# Side-chain swaps in a nanobody against a clostridial carrier domain-containing protein

The target is a carrier domain-containing protein from Clostridia.

Target sequence: MVFEKLKEIFGRVMPQCDPATITMDSVLATDLGVDSLNMMLLAITVEDEFKIRFSSDAKLETVKDIVDYVEANAK

Starting nanobody, numbered sequentially rather than by an antibody scheme: QLQLVESGGGLVQAGGSMRLSCAASGSFPALGDGWHRQAPGKQRELVAAIEGDEVYDDDSVKGRFTISRDNTKNTVYLQMNSLKVEDTAVYYCARIRSLTGWSFYWGQGTQVTVSS

Co-folded model of the target and the binder:
């Protein structure tokens, strides 16, 4: 559920990224080529879709890190 | 830990100008900086962001707001011109750092109120 919605978000924010290639182990910066502008947009989009807020301590390296954060913090 | 402190907010008449500042405590490289805002009863939105020479600005502020960064002062600015009542919001700066993953740093916010 979360992972599938997250793939859709990646496709919307980063049109050059093929959602079908994304896995839980994908590294945001290197495997998916996420830069800081994309990351700001991803963060807001994820927060809005799942009704969460990333804390200042959040460290997000992989797709799994985002999924785990959402599952721990979504209502 | 890095802290971001916004300043420069306040009350301004519509059509006026204001410059927000975001000073970072601590000295380490940032990959990108941004300004967000949240009006009462609305979702937070990214207003402007800067990474190196690349700039993003939202369509709602295009041509009116300018983000810039002064690396010697470790400070990011948002110059806001032709302000509208709709720009009334709490403005937050953000900084993204990447060492082995993405880390977000948020300021506490500064209120901007645009009166007609």

All structures and outcomes below are computational predictions, and none has been tested experimentally.

## The CDR loops around target S36 and L60

The first candidate applies D33→F/S103→W to the starting nanobody, which serves as the initial baseline. D33 in CDR1 grazes target M40, and S103 in CDR3 lies just within reach of target A58 and K59. Predicted affinity falls, and the swaps are dropped. The candidate cannot be placed reliably on the target. One or both sites may lack room for a large aromatic ring.

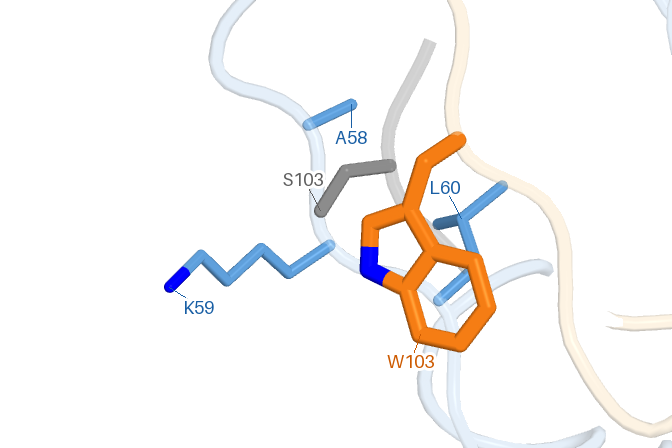
S103→W laid onto the baseline pose near target A58, K59 and L60, with the old side chain in gray, the new one in orange and target residues in blue. Each close-up shows one of several predicted models, with close polar atoms joined by dashes; a bond that most other predictions lack is treated as absent in the text.

T100→N/W102→R alters CDR3, where T100 only brushes target E61. W102 rests against target L28, A29, V34, D35, S36, M39 and L60, and its backbone hydrogen-bonds to that of L60. The pair is predicted to be harmful and is set aside. No dependable binding mode emerges, plausibly because a charged arginine is a poor substitute for a ring in this largely nonpolar pocket.

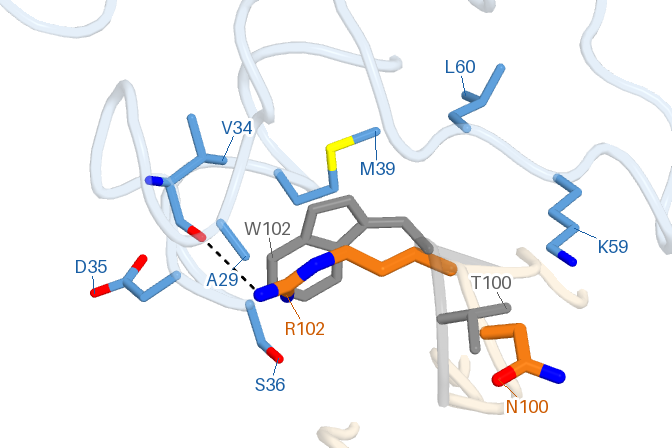
W102→R and T100→N, with target residues including V34, M39 and L60.

In E51→D/T100→D, the CDR2 swap shortens a glutamate that hydrogen-bonds to target S36 while lying near the like-charged target D35. T100 again starts at the edge of target E61. The swaps are predicted to be harmless but bring no gain, so the baseline stands. D51 keeps the hydrogen bond and leans on target S36 and L37, while D100 skims target K59. Exchanging one acid for another probably leaves the local chemistry much as it was.

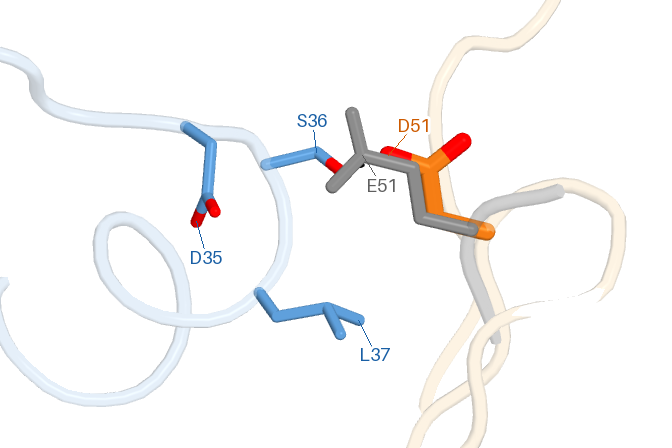
E51→D beside target D35, S36 and L37.

E51→K/I96→M reverses the charge next to target D35 and replaces a CDR3 isoleucine seated on target S36, M39 and M40. This combination is expected to hurt and is not kept. The modelled complex is too uncertain to read contacts from. Lysine should in principle suit a nearby aspartate, so losing the branched shape of I96 may be the cost, although neither swap is tested alone.

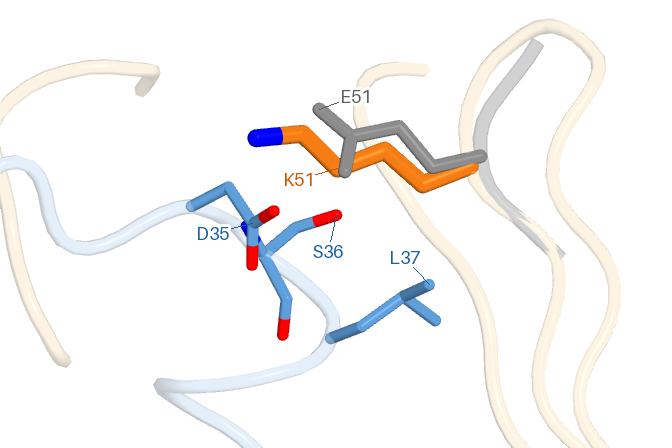
E51→K superimposed on the baseline pose, with target D35, S36 and L37.

G32→D/E51→R also puts a positive residue in place of the glutamate bonded to target S36, and it adds an acid at a CDR1 glycine that scarcely meets target S36 and M40. Predicted affinity is about level, leaving the baseline in place. R51 forms a salt bridge with target D35, and D32 now supplies a hydrogen bond to target S36. The cost of stripping water from these charged groups may offset their new interactions.

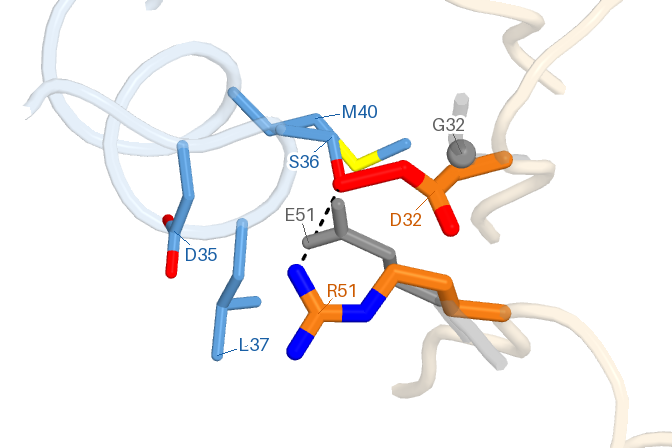
E51→R and G32→D near target D35, S36, L37 and M40.

## CDR3 and the pocket at target L28, V34 and M39

T100→G/W102→Y removes the side chain bordering target E61 and places a smaller aromatic where tryptophan spans the pocket around target V34 and M39. Predicted affinity rises, and this candidate becomes the baseline. Y102 sits against target L28, A29, V34 and M39, preserves the backbone pairing with target L60, and adds a hydrogen bond to the backbone of target V34. The backbone of binder L99 also gains a hydrogen bond to target K59. Tyrosine seems to satisfy both the pocket's nonpolar walls and a polar backbone group, while glycine may help the loop settle.

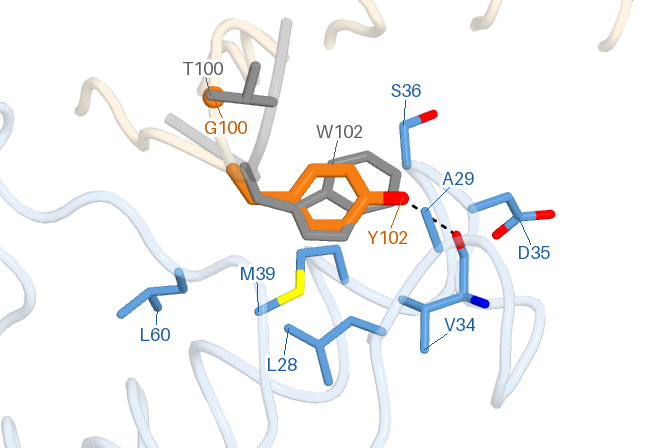
W102→Y and T100→G, with target residues including L28, A29, V34, M39 and L60.

Next, G101→K/F104→G changes a glycine in light contact with target L60 and E61, along with a ring that covers target M39, A43, F54 and L60. Predicted affinity falls sharply, and the pair is discarded. The nanobody has no well-defined placement. Removing the ring probably leaves a hydrophobic patch uncovered, and the loop may also miss the flexibility of G101.

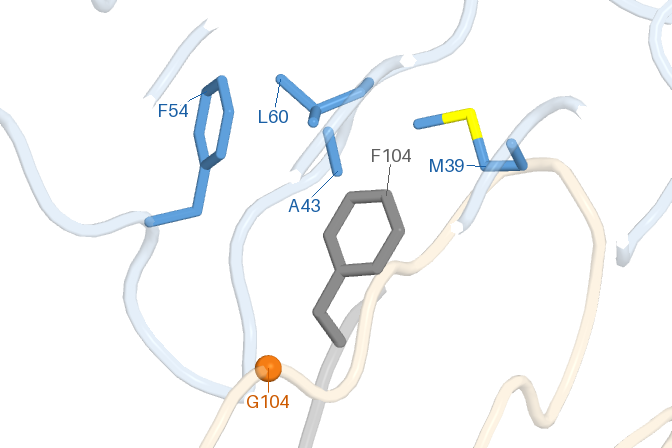
F104→G facing target M39, A43, F54 and L60.

The single swap S98→Y enlarges a CDR3 residue that has no consistent contact with the target. It is predicted to be helpful and joins the baseline. Y98 reaches target A29, so the benefit likely comes from burying nonpolar surface at the pocket's rim, which serine is too short to cover.

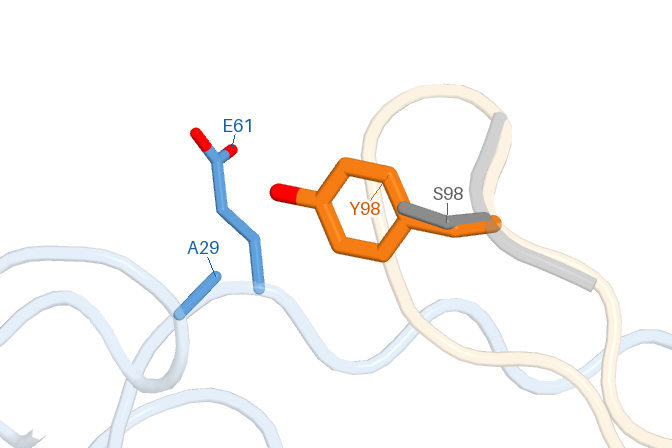
S98→Y alongside target A29 and E61.

L99→F/G101→I involves the leucine whose backbone hydrogen-bonds to target K59 and the glycine that skirts target K59, L60 and E61. These swaps are expected to hurt considerably, and neither is retained. I101 does lie against target K59 and E61, but F99 makes no lasting contact, and binder S103 loses a hydrogen bond to the backbone of target A58. The added bulk may distort the loop and pull it out of register with this stretch of the target.

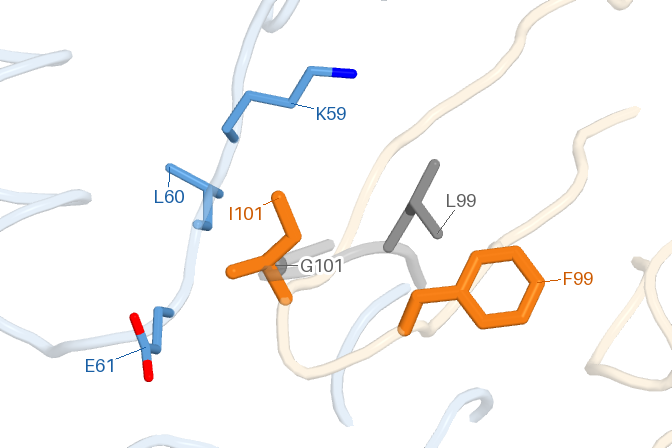
G101→I and L99→F next to target K59, L60 and E61.

With E51→T/Y102→Q, the candidate changes both the CDR2 partner of target S36 and the tyrosine lodged among target L28, A29, V34 and M39. The result is a large fall in predicted affinity, so the baseline is unchanged. No trustworthy complex is obtained. Glutamine can form hydrogen bonds but lacks a broad ring to fill the pocket, which is a likely cause, although T51 may contribute.

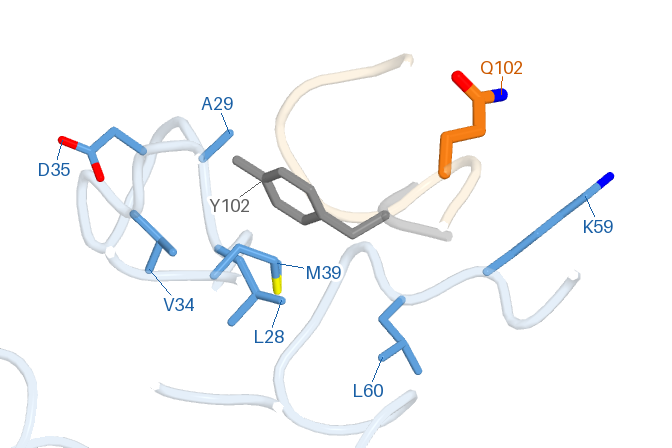
Y102→Q, with target residues including L28, V34, M39 and L60.

## The target helix from S36 to E47 and its neighbouring loops

F104→Y/Y105→T adds a hydroxyl to the CDR3 ring on target M39, A43, F54 and L60, and shrinks the neighbour resting on target S56. The pair is expected to help, and both swaps are carried forward. Y104 contacts target A43, and T105 stays on target S56. Binder S103 moves its hydrogen bond from the backbone of target A58 to that of S56, while binder L99 loses its bond to target K59. The loop appears to shift, but these contacts do not readily explain the gain.

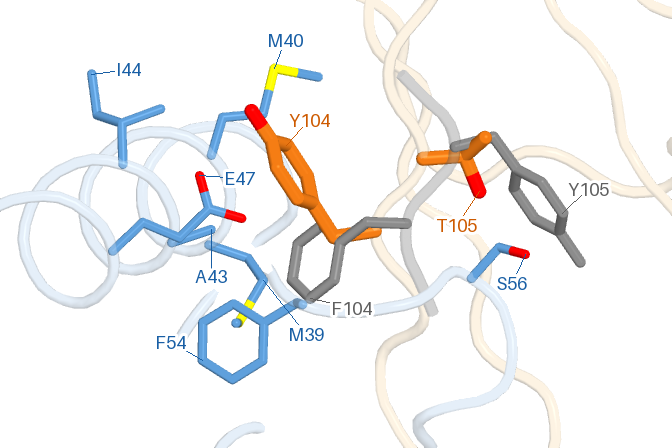
F104→Y and Y105→T, with target residues including A43, E47, F54 and S56.

I96→L/Y102→F moves the branch point of the side chain on target S36, M39 and M40, and removes the hydroxyl from the tyrosine bonded to the backbone of target V34. Predicted affinity falls, and the baseline keeps I96 and Y102. F102 retains the pocket contacts and the pairing with target L60 but lacks the V34 hydrogen bond, and L96 no longer reaches target M40. Either loss could account for the result, which new framework contacts from binder Q43 and L46 do not offset.

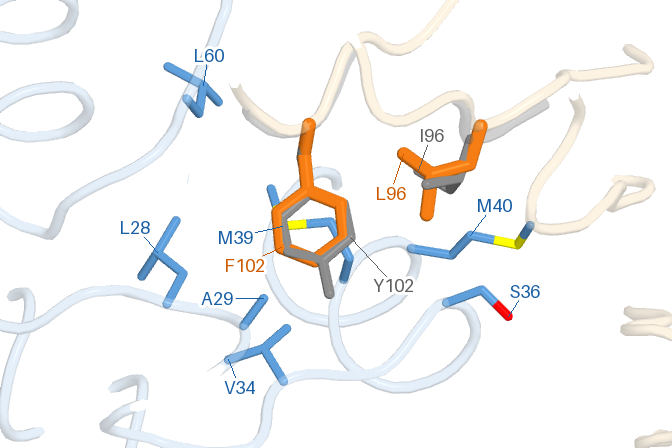
Y102→F and I96→L, with target residues including V34, S36, M39 and M40.

E51→Q/S103→I neutralizes the glutamate that lies near target D35 and hydrogen-bonds to the side chain and backbone of target S36. It also replaces the serine bonded to the backbone of target S56. Together the swaps are predicted to be helpful, giving a new baseline. Q51 maintains the bonds to target S36 without the charge repulsion, and I103 nestles against target S56 and K59. Binder L99 regains its bond to target K59, and binder L46 and Y104 pick up target M40 and E47 respectively, although binder T105 leaves target S56. Both charge relief and added packing may contribute.

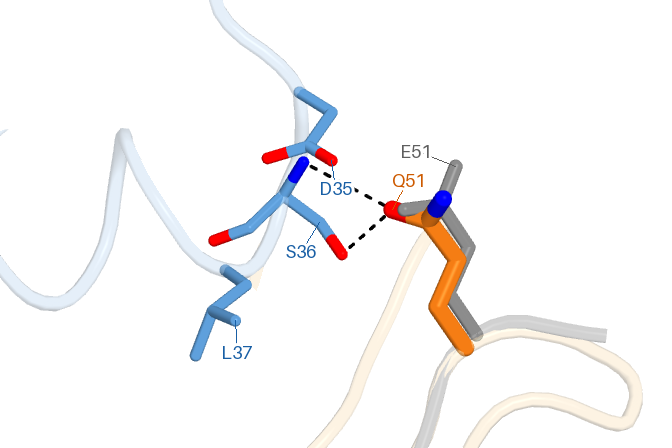
E51→Q with target D35, S36 and L37.

Q51→D/I96→L returns an acid to the site bonded to target S36 and again exchanges the isoleucine on target S36, M39 and M40. Predicted affinity falls steeply, and the candidate is rejected. D51 holds the side chain of target S36 but not its backbone, and L96 once more misses target M40. Binder L31 also slips off target S36, and binder Y104 off target E47. Aspartate is tolerated in the earlier candidate where it replaces another acid, whereas here it probably brings back an unfavorable charge on top of poorer packing at position 96.

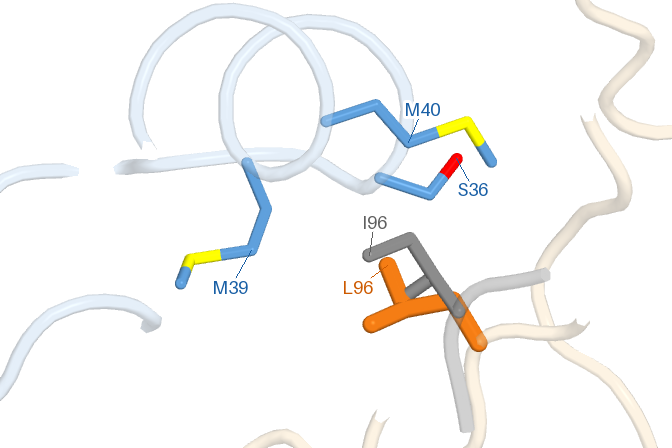
I96→L over target S36, M39 and M40.

Y104→F, made alone, takes the hydroxyl off a ring that now touches target A43, E47 and F54. This is predicted to be very harmful, so tyrosine stays. F104 instead contacts target M39, A43 and L60. The backbone of binder W106 loses its hydrogen bond to target R53, and binder R44 comes close to that same positive residue. The hydroxyl may keep the ring oriented toward the polar target E47, and thereby hold the adjacent framework in a favorable position.

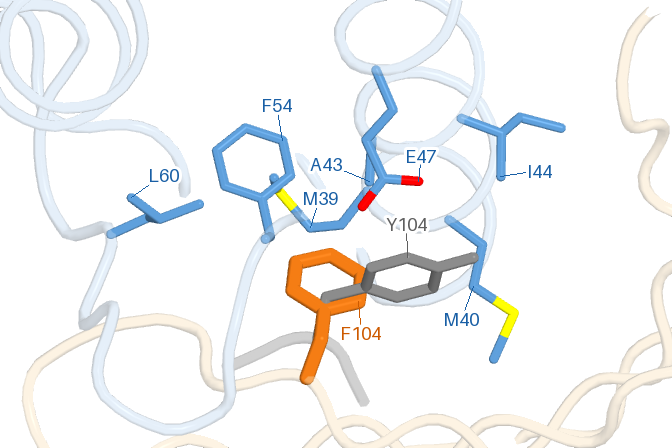
Y104→F, with target residues including M39, A43, E47, F54 and L60.

## Target S36 and the adjoining pocket

L31→Y/Y102→I enlarges the CDR1 leucine lying on target S36 and puts an aliphatic residue in place of the pocket tyrosine bonded to target V34. The combination is expected to hurt badly and is not adopted. Y31 makes only glancing contact with target S36. I102 still meets the pocket walls and pairs with target L60, but the V34 hydrogen bond is gone. Binder I103, Y104 and W106 also lose interactions, suggesting that the disturbance spreads along CDR3 into the framework.

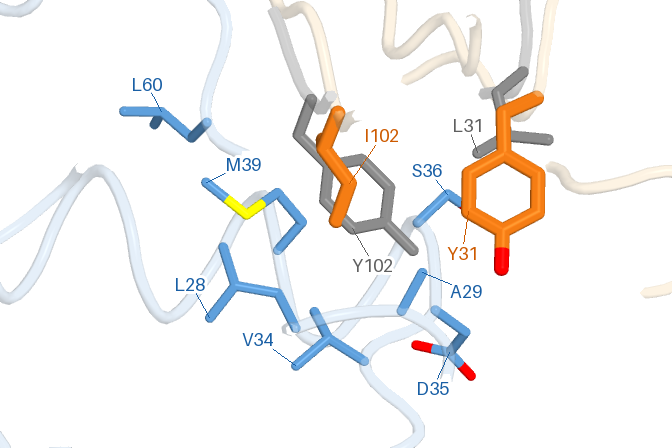
Y102→I and L31→Y, with target residues including L28, V34, S36 and M39.

L31→V/D33→Y is confined to CDR1, where L31 abuts target S36 and D33 lightly touches target M40. Predicted affinity falls by a wide margin, and the baseline holds. The candidate's position on the target is unresolved. As with D33→F, a ring at position 33 may crowd the target helix, although both aromatics are tried only alongside another swap.

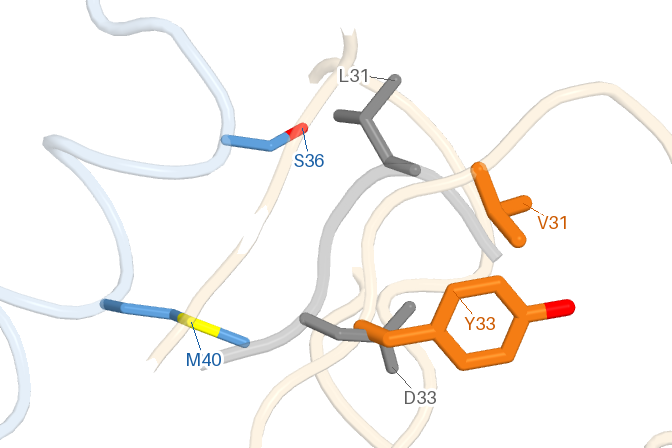
L31→V and D33→Y near target S36 and M40.

Q51→R/Y102→N replaces the glutamine bonded to target S36 and the ring held by target L28, A29, V34 and M39. The swaps are predicted to be strongly harmful and are left out. There is no reliable arrangement to inspect. Because arginine at position 51 is tolerated earlier alongside G32→D, the small, polar asparagine in the pocket is the likelier cause, though losing Q51 may add to it.

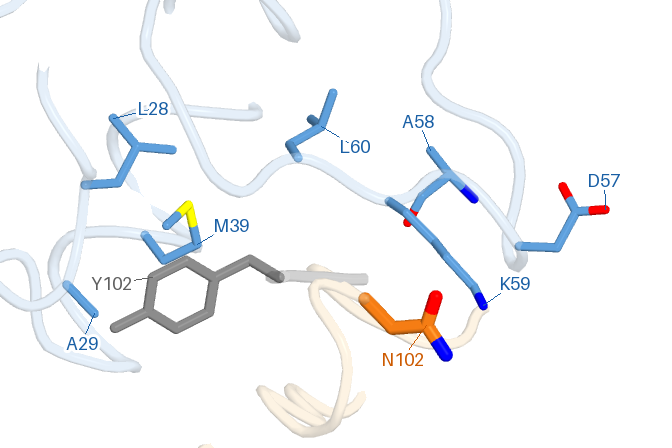
Y102→N, with target residues including L28, A29, M39 and L60.

## The whole interface

The best design overall carries E51→Q/S98→Y/T100→G/W102→Y/S103→I/F104→Y/Y105→T. Its predicted affinity is far above that of the starting nanobody, and its interface is modelled with confidence.

Final sequence: QLQLVESGGGLVQAGGSMRLSCAASGSFPALGDGWHRQAPGKQRELVAAIQGDEVYDDDSVKGRFTISRDNTKNTVYLQMNSLKVEDTAVYYCARIRYLGGYIYTWGQGTQVTVSS

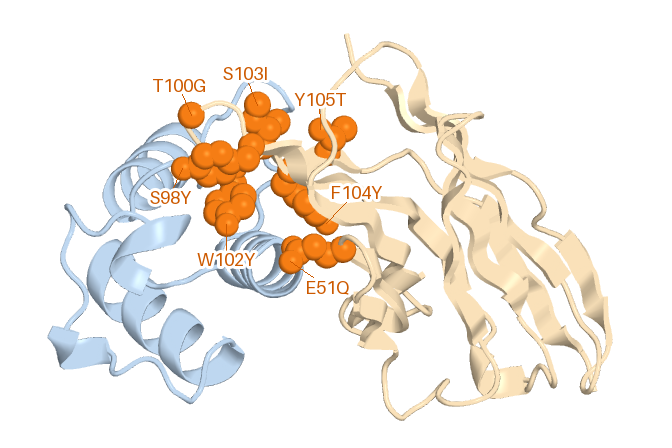
The whole final complex, with the target in pale blue, the binder in pale orange and side chains that differ from the start as orange spheres.

The predictions favor an interface carried by CDR3, with tyrosine at binder positions 98, 102 and 104. Position 102 calls for a ring that fills the pocket of target L28, A29, V34 and M39 and also hydrogen-bonds to the V34 backbone. Single swaps support the other tyrosines directly: Y98 covers target A29, and Y104 is strongly preferred over phenylalanine beside target A43, E47 and F54.

The remaining preferences come from paired swaps and are less certain. They point to isoleucine at binder position 96 to reach target M40, isoleucine at 103 against target S56 and K59, glycines at 100 and 101, and a neutral hydrogen-bonding side chain at 51 beside target D35 and S36. The framework, which is never varied, adds salt bridges from binder R44 to target E47 and D48, and nonpolar contact from binder L46 to target M40 and L41.

The predictions disfavor candidates that remove the ring or hydroxyl at binder position 102 or 104, enlarge G101, put leucine or methionine at 96, place an aromatic at 33, or restore an acid at 51. Against this target, even a conservative swap can carry a large predicted cost.